Client: How does a nanobody hold a surface that sets lysines and histidines beside a glutamate, with a tyrosine, a methionine and small nonpolar residues in between? The target is a GFA family protein from Hyphomicrobiales. Numbering runs straight along each chain, not by an antibody scheme.

Target sequence: MSEVKTEPVAASLVDSIVADEAPAGAIKFYETADHKPAGFHFQCPCGCRQVGGVKVAGPGAWTWNGSRDKPTVRASVLLHNHDMSPHWHGYLTDGVWESC
Starting nanobody: QVQLVESGGGLVQPGGSLRLSCAASGFTISNADMGWYRQAPGKQRELVARFRIGYFYDYADSVKGRFTISGDNAKNTVYLQMNSLKPEDTAVYYCNAEKPDLDISDRVEEYWGQGTQVTVSS

This is the structural model for those sequences.
Amino acid sequence: MSEVKTEPVAASLVDSIVADEAPAGAIKFYETADHKPAGFHFQCPCGCRQVGGVKVAGPGAWTWNGSRDKPTVRASVLLHNHDMSPHWHGYLTDGVWESC
Amino acid sequence: QVQLVESGGGLVQPGGSLRLSCAASGFTISNADMGWYRQAPGKQRELVARFRIGYFYDYADSVKGRFTISGDNAKNTVYLQMNSLKPEDTAVYYCNAEKPDLDISDRVEEYWGQGTQVTVSS
């Protein structure tokens, strides 16, 4: 499968990542019971409506700048299909998804 | 009550295969982020694989192409198929669930299984 490339897409905060009105690149943070950030789910920036996940705490977490409004995470985000083929690869920087 | 019960660990020779199982109760696995983590002696617990059925799959670089996470909704069970095993895969493997809180959609509850030992040695 070919990896999809995108123009920059804003990471819009939404109440539901699967709602029909959730735009490409939408994000929704989740927390632990003690209100500490745990991660976020996101809709693929390509607009296919597949959902990915980024952990910001615990094992396997990305480095996060602590901002919900303009999140930066490092390293890159790489979405895979079930067969491990790449789907979308890029960075979330200052609240913008950018293909790499 | 939420419960995760792991099985399938054991002793295996290098190059061998094992399939780990995590039977879940108290929630539906398709509604949670499910994962396998491992901890070798003297090491920190690390992600091996995690997914939510129909959403995303994430693997540690060290296991890509060798390990596969999967789920069976009918049995409410998550699997880790481990092929081409190496001595460095020796660890206790833990099942993990991050399930949404039923009342508060931006909160998750985290659960761990008891762990199952995998030993890769000749």

Consultant: It has to answer the positive charges, avoid crowding the glutamate, and still cover the greasy spots. In the starting model, the binder's E98 pairs with the target's K55 and Y30, R50 also lies along K55, and Y55 and F56 cover V51 and its neighbors. In CDR3, D106 and V108 pair backbone to backbone with the target's E31. Both the complexes and the binding outcomes discussed here are computed predictions, not laboratory measurements.

Client: Take D33N in CDR1 with Y57F in CDR2. What do the old residues do?

Consultant: D33 hydrogen-bonds to the target's H41, and Y57 lies against H82. With both mutations, computed binding goes up, so this variant becomes the template. N33 keeps the bond to H41, while F57 now rests on M84. Losing the hydroxyl plausibly suits that nonpolar neighbor, but the two mutations are not separated.

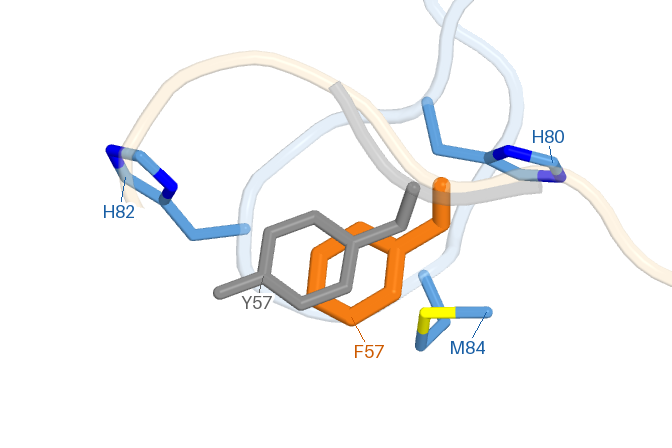
Close-up of Y57F, with the old side chain in gray, the new one in orange and the target's H80, H82 and M84 in blue. Throughout, dashed lines are the polar contacts of just the one model drawn; only those that persist from model to model count as bonds in the text.

Client: Next, two CDR3 mutations, K99V and R107T?

Consultant: K99 has no lasting contact with the target; R107 lies against A33. The variant is far less likely to bind, by the model, and the template stands. The predicted placement is too uncertain to read new contacts from, so they can't explain the drop.

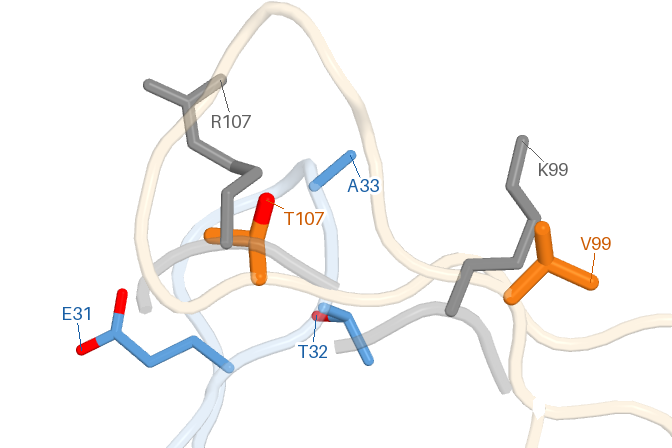
Close-up of K99V and R107T beside the target's E31, T32 and A33.

Client: What if R107T comes with P100G instead?

Consultant: P100 rests on the target's Y30 and H41, contacts a glycine has no side chain to keep. Even so, the pair is predicted to bind more tightly, and it becomes the template. T107 still meets A33, N33 gains a hydrogen bond to Y30, and D106 now forms a salt bridge with K28 instead of sitting close to the like-charged E31. That exchange of repulsion for attraction is a likely contributor. Since R107T is tolerated here, suspicion in the previous variant shifts toward K99V, without proof.

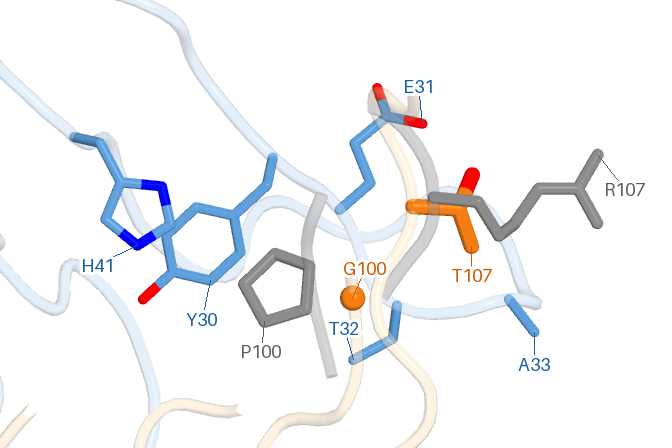
Close-up of P100G and R107T near the target's Y30, E31, T32, A33 and H41.

Client: In CDR2, how about R50Q with F57W?

Consultant: In the template, R50 hydrogen-bonds to the target's Y30 and lies along K55, while F57 touches H80 and M84. Predicted binding is sharply reduced, so the template is kept. Q50 only grazes G53, K55 and W62; W57 shifts to H82, with its backbone bonded to H80. The shorter, neutral glutamine probably can't replace arginine's reach, though the tryptophan may share the blame.

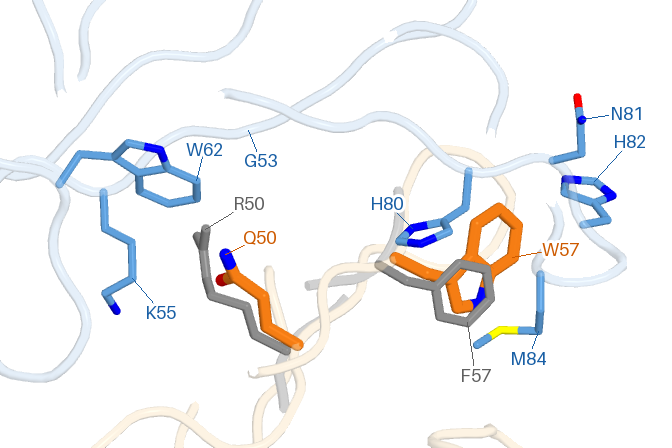
Close-up of R50Q and F57W, with the target's G53, K55, W62, H80, H82 and M84 among the residues drawn.

Client: And a lysine at that same position, F57K, together with I104T in CDR3?

Consultant: F57 rests on H80 and M84, and I104 makes only slight contact with K28. The modelled interface improves, and this variant is the new template. K57 stays against M84 and its backbone bonds to H80; T104 touches K28 as lightly as before. Lysine's long carbon chain can plausibly cover methionine much as a ring does. The gain comes despite R50 losing its bond to Y30, and it belongs to the pair.

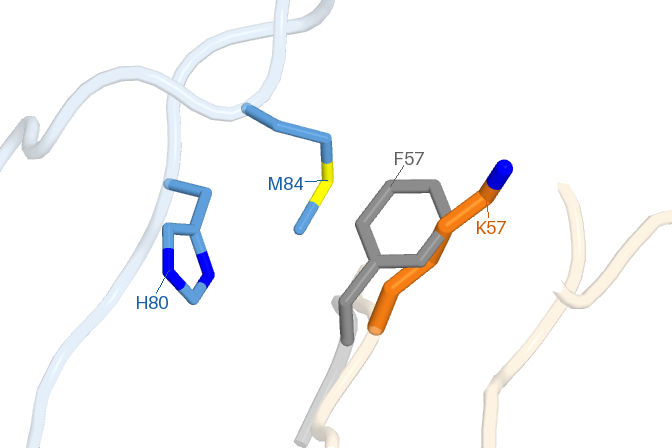
Close-up of F57K beside the target's H80 and M84.

Client: D106 has its salt bridge with K28. What about D106S with T107I?

Consultant: D106 also pairs through its backbone with E31, and T107 lightly touches E31 and T32. Predicted binding is essentially unchanged, so the template stays. S106 keeps the backbone pairing but not the salt bridge, while I107 lies against A33. The new nonpolar contact may offset the lost charge pairing.

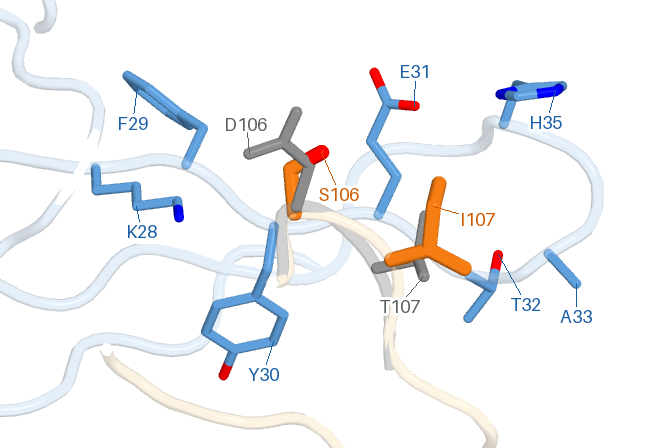
Close-up of D106S and T107I near the target's K28, E31, T32 and A33.

Client: Back in CDR2, R50V with K57H?

Consultant: R50 lies along the target's K55; K57 rests on M84, with its backbone bonded to H80. This one is predicted to bind much more weakly and is not carried forward. H57 reproduces both of K57's contacts, whereas V50 has no steady partner. That makes the loss of the long arginine the likelier cause, though the pair was judged together.

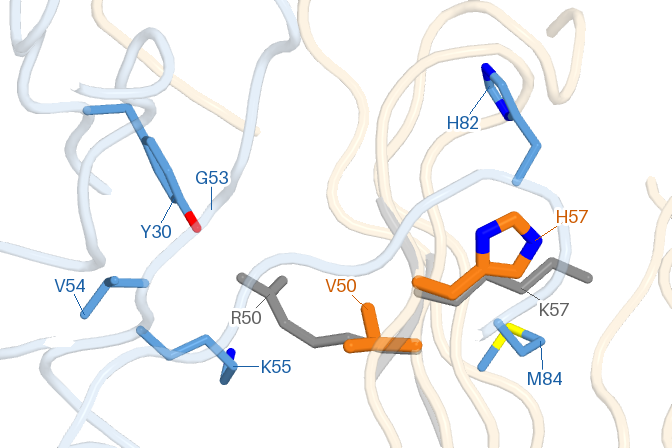
Close-up of R50V and K57H, with the target's Y30, G53, K55, H82 and M84 among the residues drawn.

Client: Does D106P with T107I behave like the serine version?

Consultant: The old contacts are the same: D106 with K28 and E31, T107 lightly with E31 and T32. Here the modelled interface deteriorates, and the template remains. P106 still pairs with E31, and I107 again meets A33. Serine lost the salt bridge too, so that alone doesn't explain the difference; proline's restricted backbone is a reasonable suspect.

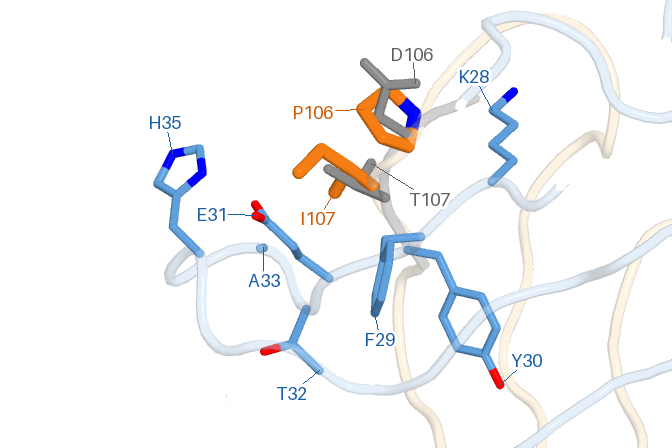
Close-up of D106P and T107I near the target's K28, E31, T32 and A33.

Client: Suppose R50Q is paired with T107R.

Consultant: That takes R50 off K55 and replaces a threonine that only skims E31 and T32. Computed binding goes down steeply, and the template holds. R107 does find partners, bonding to the backbone of A33 and lying against H35, but Q50 barely reaches K55. The added contacts at 107 evidently don't make up for whatever is lost, and the shorter side chain at 50 is a plausible part of that.

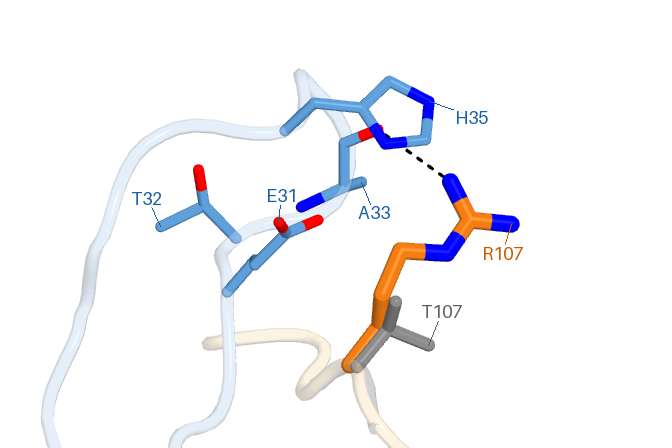
Close-up of T107R beside the target's E31, T32, A33 and H35.

Client: Then keep the positive charge: R50K, with Y55G?

Consultant: R50 rests on K55. Y55 lies on the target's V51, and its backbone bonds to Q50. By the model, the variant is much less likely to bind, so it is set aside. No trustworthy placement emerges, hence no new contacts to compare. Glycine removes the whole aromatic ring from V51, a probable cost, but the lysine's share is unknown.

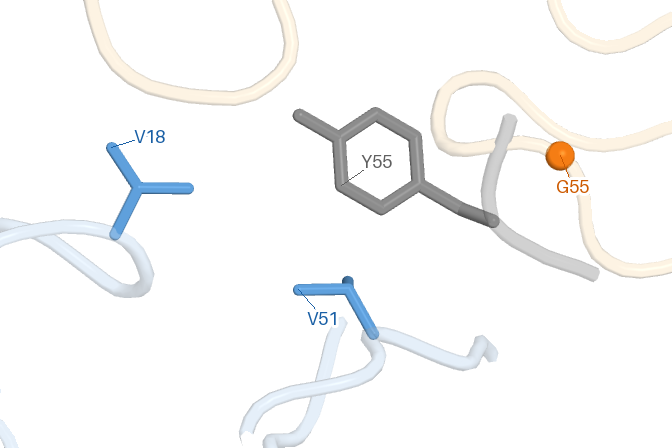
Close-up of Y55G near the target's V18 and V51.

Client: What about N33L with V108N?

Consultant: N33 hydrogen-bonds to the target's Y30 and H41; V108 rests on Y30 and pairs with E31 through its backbone. The prediction barely moves, and the template is retained. L33 now lies against K55, R52 bonds to H41, and R50 bonds to the backbone of G60. N108 keeps its contacts and adds backbone pairing with A33, but E98 loses Y30. Gains and losses may simply balance.

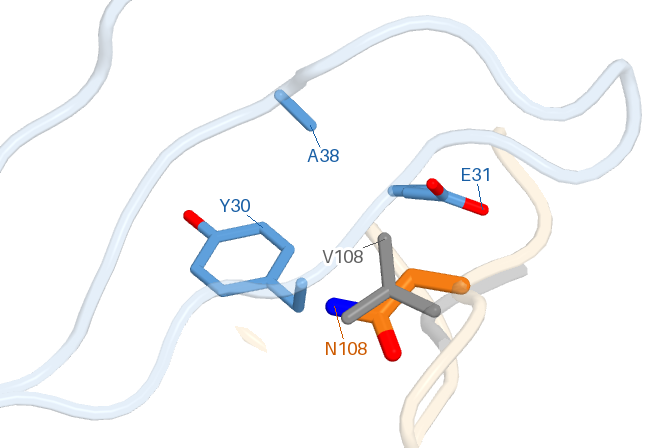
Close-up of V108N beside the target's Y30, E31 and A38.

Client: The same two positions, but N33S and V108P?

Consultant: N33 bonds to Y30 and H41, and V108 has its contact with Y30 and its backbone pairing with E31. Predicted binding is heavily reduced; the template doesn't change. The model can't place this binder reliably, so the new contacts are unknown. Proline's constrained backbone may fit poorly where V108 pairs with E31, but serine's part can't be ruled out.

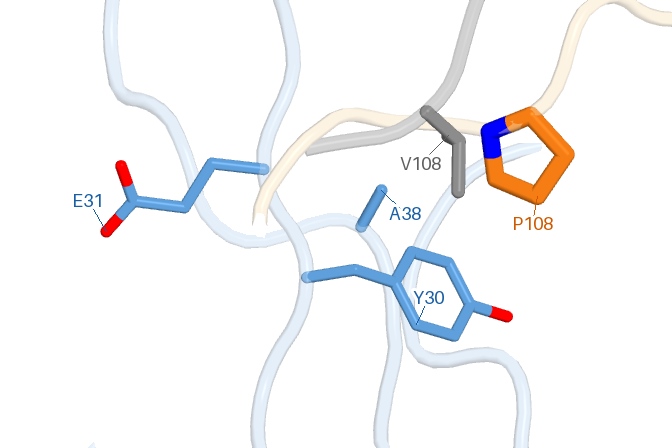
Close-up of V108P beside the target's Y30, E31 and A38.

Client: Now two acidic positions, D58E and D103N?

Consultant: D58 lightly touches the target's G53, W62 and L78. D103 hydrogen-bonds to S16 and rests on V18. Binding is predicted to be about the same, so the template stays in place. E58 settles against W62, and N103 keeps both partners while adding a backbone bond to S16. Asparagine is polar and similar in size, which may be why the swap is tolerated.

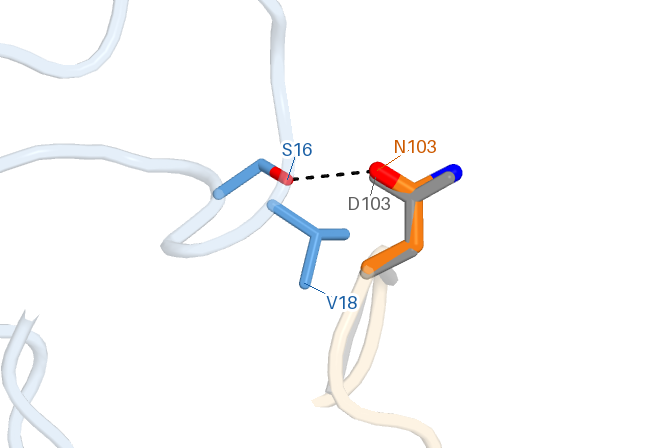
Close-up of D103N beside the target's S16 and V18.

Client: Y55R with E98R brings in two arginines. What do they displace?

Consultant: They displace Y55's contact with V51 and E98's salt bridge with K55, along with E98's hydrogen bond to Y30. The variant is predicted to bind far more weakly, and the template is unchanged. Its placement is too doubtful to describe contacts. Reversing the charge at 98 would set positive against K55, a likely penalty, although Y55R could also contribute.

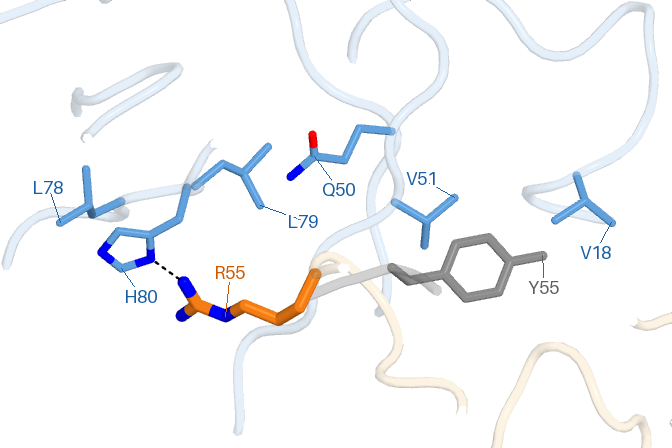
Close-up of Y55R, with the target's V18, Q50, V51 and H80 among the residues drawn.

Client: A gentler swap at 55, then: Y55Q, with K57G?

Consultant: Y55 covers V51, and K57 covers M84. Together the mutations cause a large fall in computed binding, so they are not adopted. Q55 still touches V51 and bonds to its backbone, yet G57 only brushes L78, L79 and H80. F56 also moves off G52 and G53. Losing both the aromatic ring and lysine's long chain probably leaves less nonpolar cover.

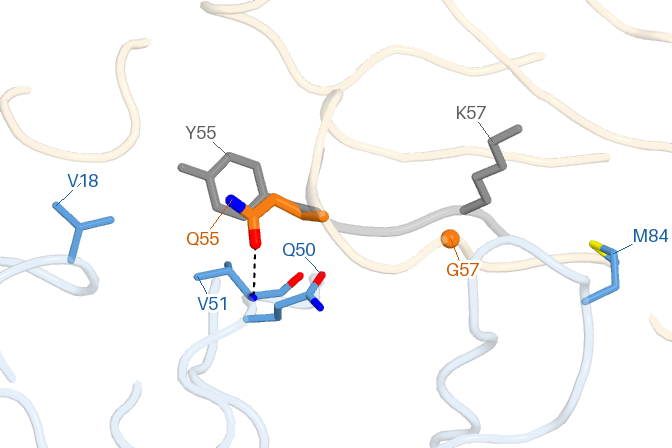
Close-up of Y55Q and K57G near the target's V18, Q50, V51 and M84.

Client: Can R50K work when Y55 is left alone, with D58H instead?

Consultant: R50 rests on K55, and D58 has only light contact with G53, W62 and L78. The model again predicts much weaker binding, and the template stands. H58 lies against W62, but K50 only skims Y30 and K55. Lysine keeps the charge, so charge alone probably isn't what arginine supplies here.

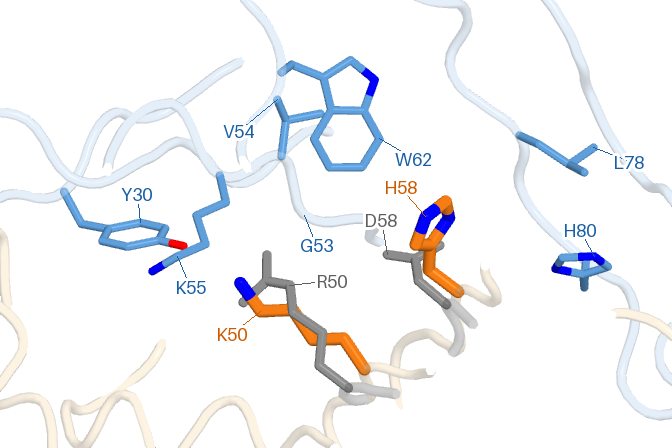
Close-up of R50K and D58H, with the target's Y30, K55, W62 and L78 among the residues drawn.

Client: And N33L with Y59V?

Consultant: N33 bonds to Y30 and H41, while Y59 rests on M84. The modelled interface improves, making this variant the template. L33 lies against K55, R52 bonds to H41, F56 reaches H41, and R50 bonds to the backbone of G60. V59 merely brushes M84. Much of this rearrangement also appeared with N33L and V108N, without a gain, so the contacts don't fully explain the improvement or isolate either mutation.

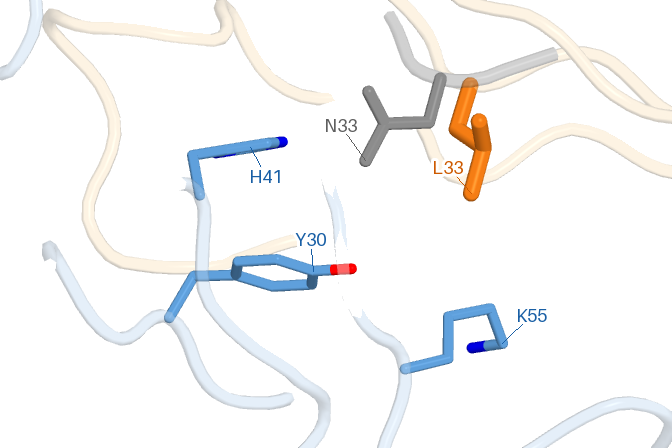
Close-up of N33L beside the target's Y30, H41 and K55.

Client: Which design is best overall, then?

Consultant: This last template, predicted to bind far better than the starting nanobody. It carries D33L, Y57K, Y59V, P100G, I104T and R107T.

Final nanobody: QVQLVESGGGLVQPGGSLRLSCAASGFTISNALMGWYRQAPGKQRELVARFRIGYFKDVADSVKGRFTISGDNAKNTVYLQMNSLKPEDTAVYYCNAEKGDLDTSDTVEEYWGQGTQVTVSS

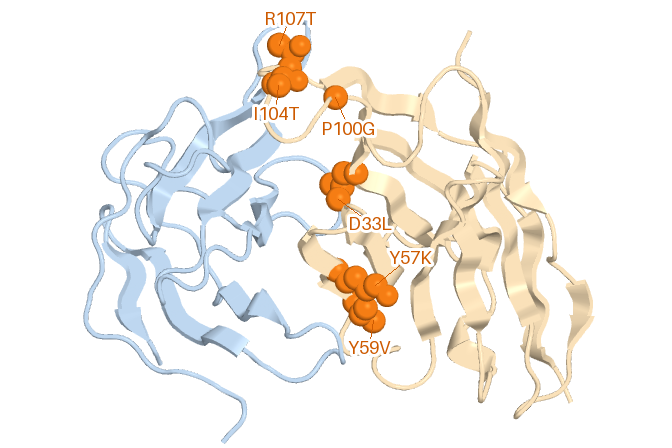
The whole final complex, with the target in pale blue, the binder in pale orange and the side chains that differ from the start as orange spheres.

Client: So what does this target want from a binder?

Consultant: The predictions favor arginine at 50, beside K55 and the backbone of P59 and G60. Glutamine, valine and lysine there all appear in variants with large losses, though always with a second mutation. They also favor an acid at 98 for K55 and Y30; its reversal was tried only alongside Y55R. At 55, keep the aromatic tyrosine over V51: glycine, arginine and glutamine all sit in poor pairs.

At 57, a side chain that covers M84 helps. Phenylalanine and then lysine came with gains; glycine came with a loss, and histidine's loss may belong to R50V. At 33, asparagine and leucine are both workable, while serine is doubtful.

In CDR3, aspartate at 106 can answer K28. Serine is tolerated alongside T107I, but proline looks worse in the same setting. Position 108 needs to preserve backbone pairing with E31: valine or asparagine serves, and proline is a risk. At 103, aspartate or asparagine can hold S16 and V18. Glycine at 100 and threonine at 107 fit the improved design, and K99 is best left alone, even though its contacts don't show why.

Above all, avoid trading away R50 for new contacts elsewhere: in these predictions, no such exchange pays.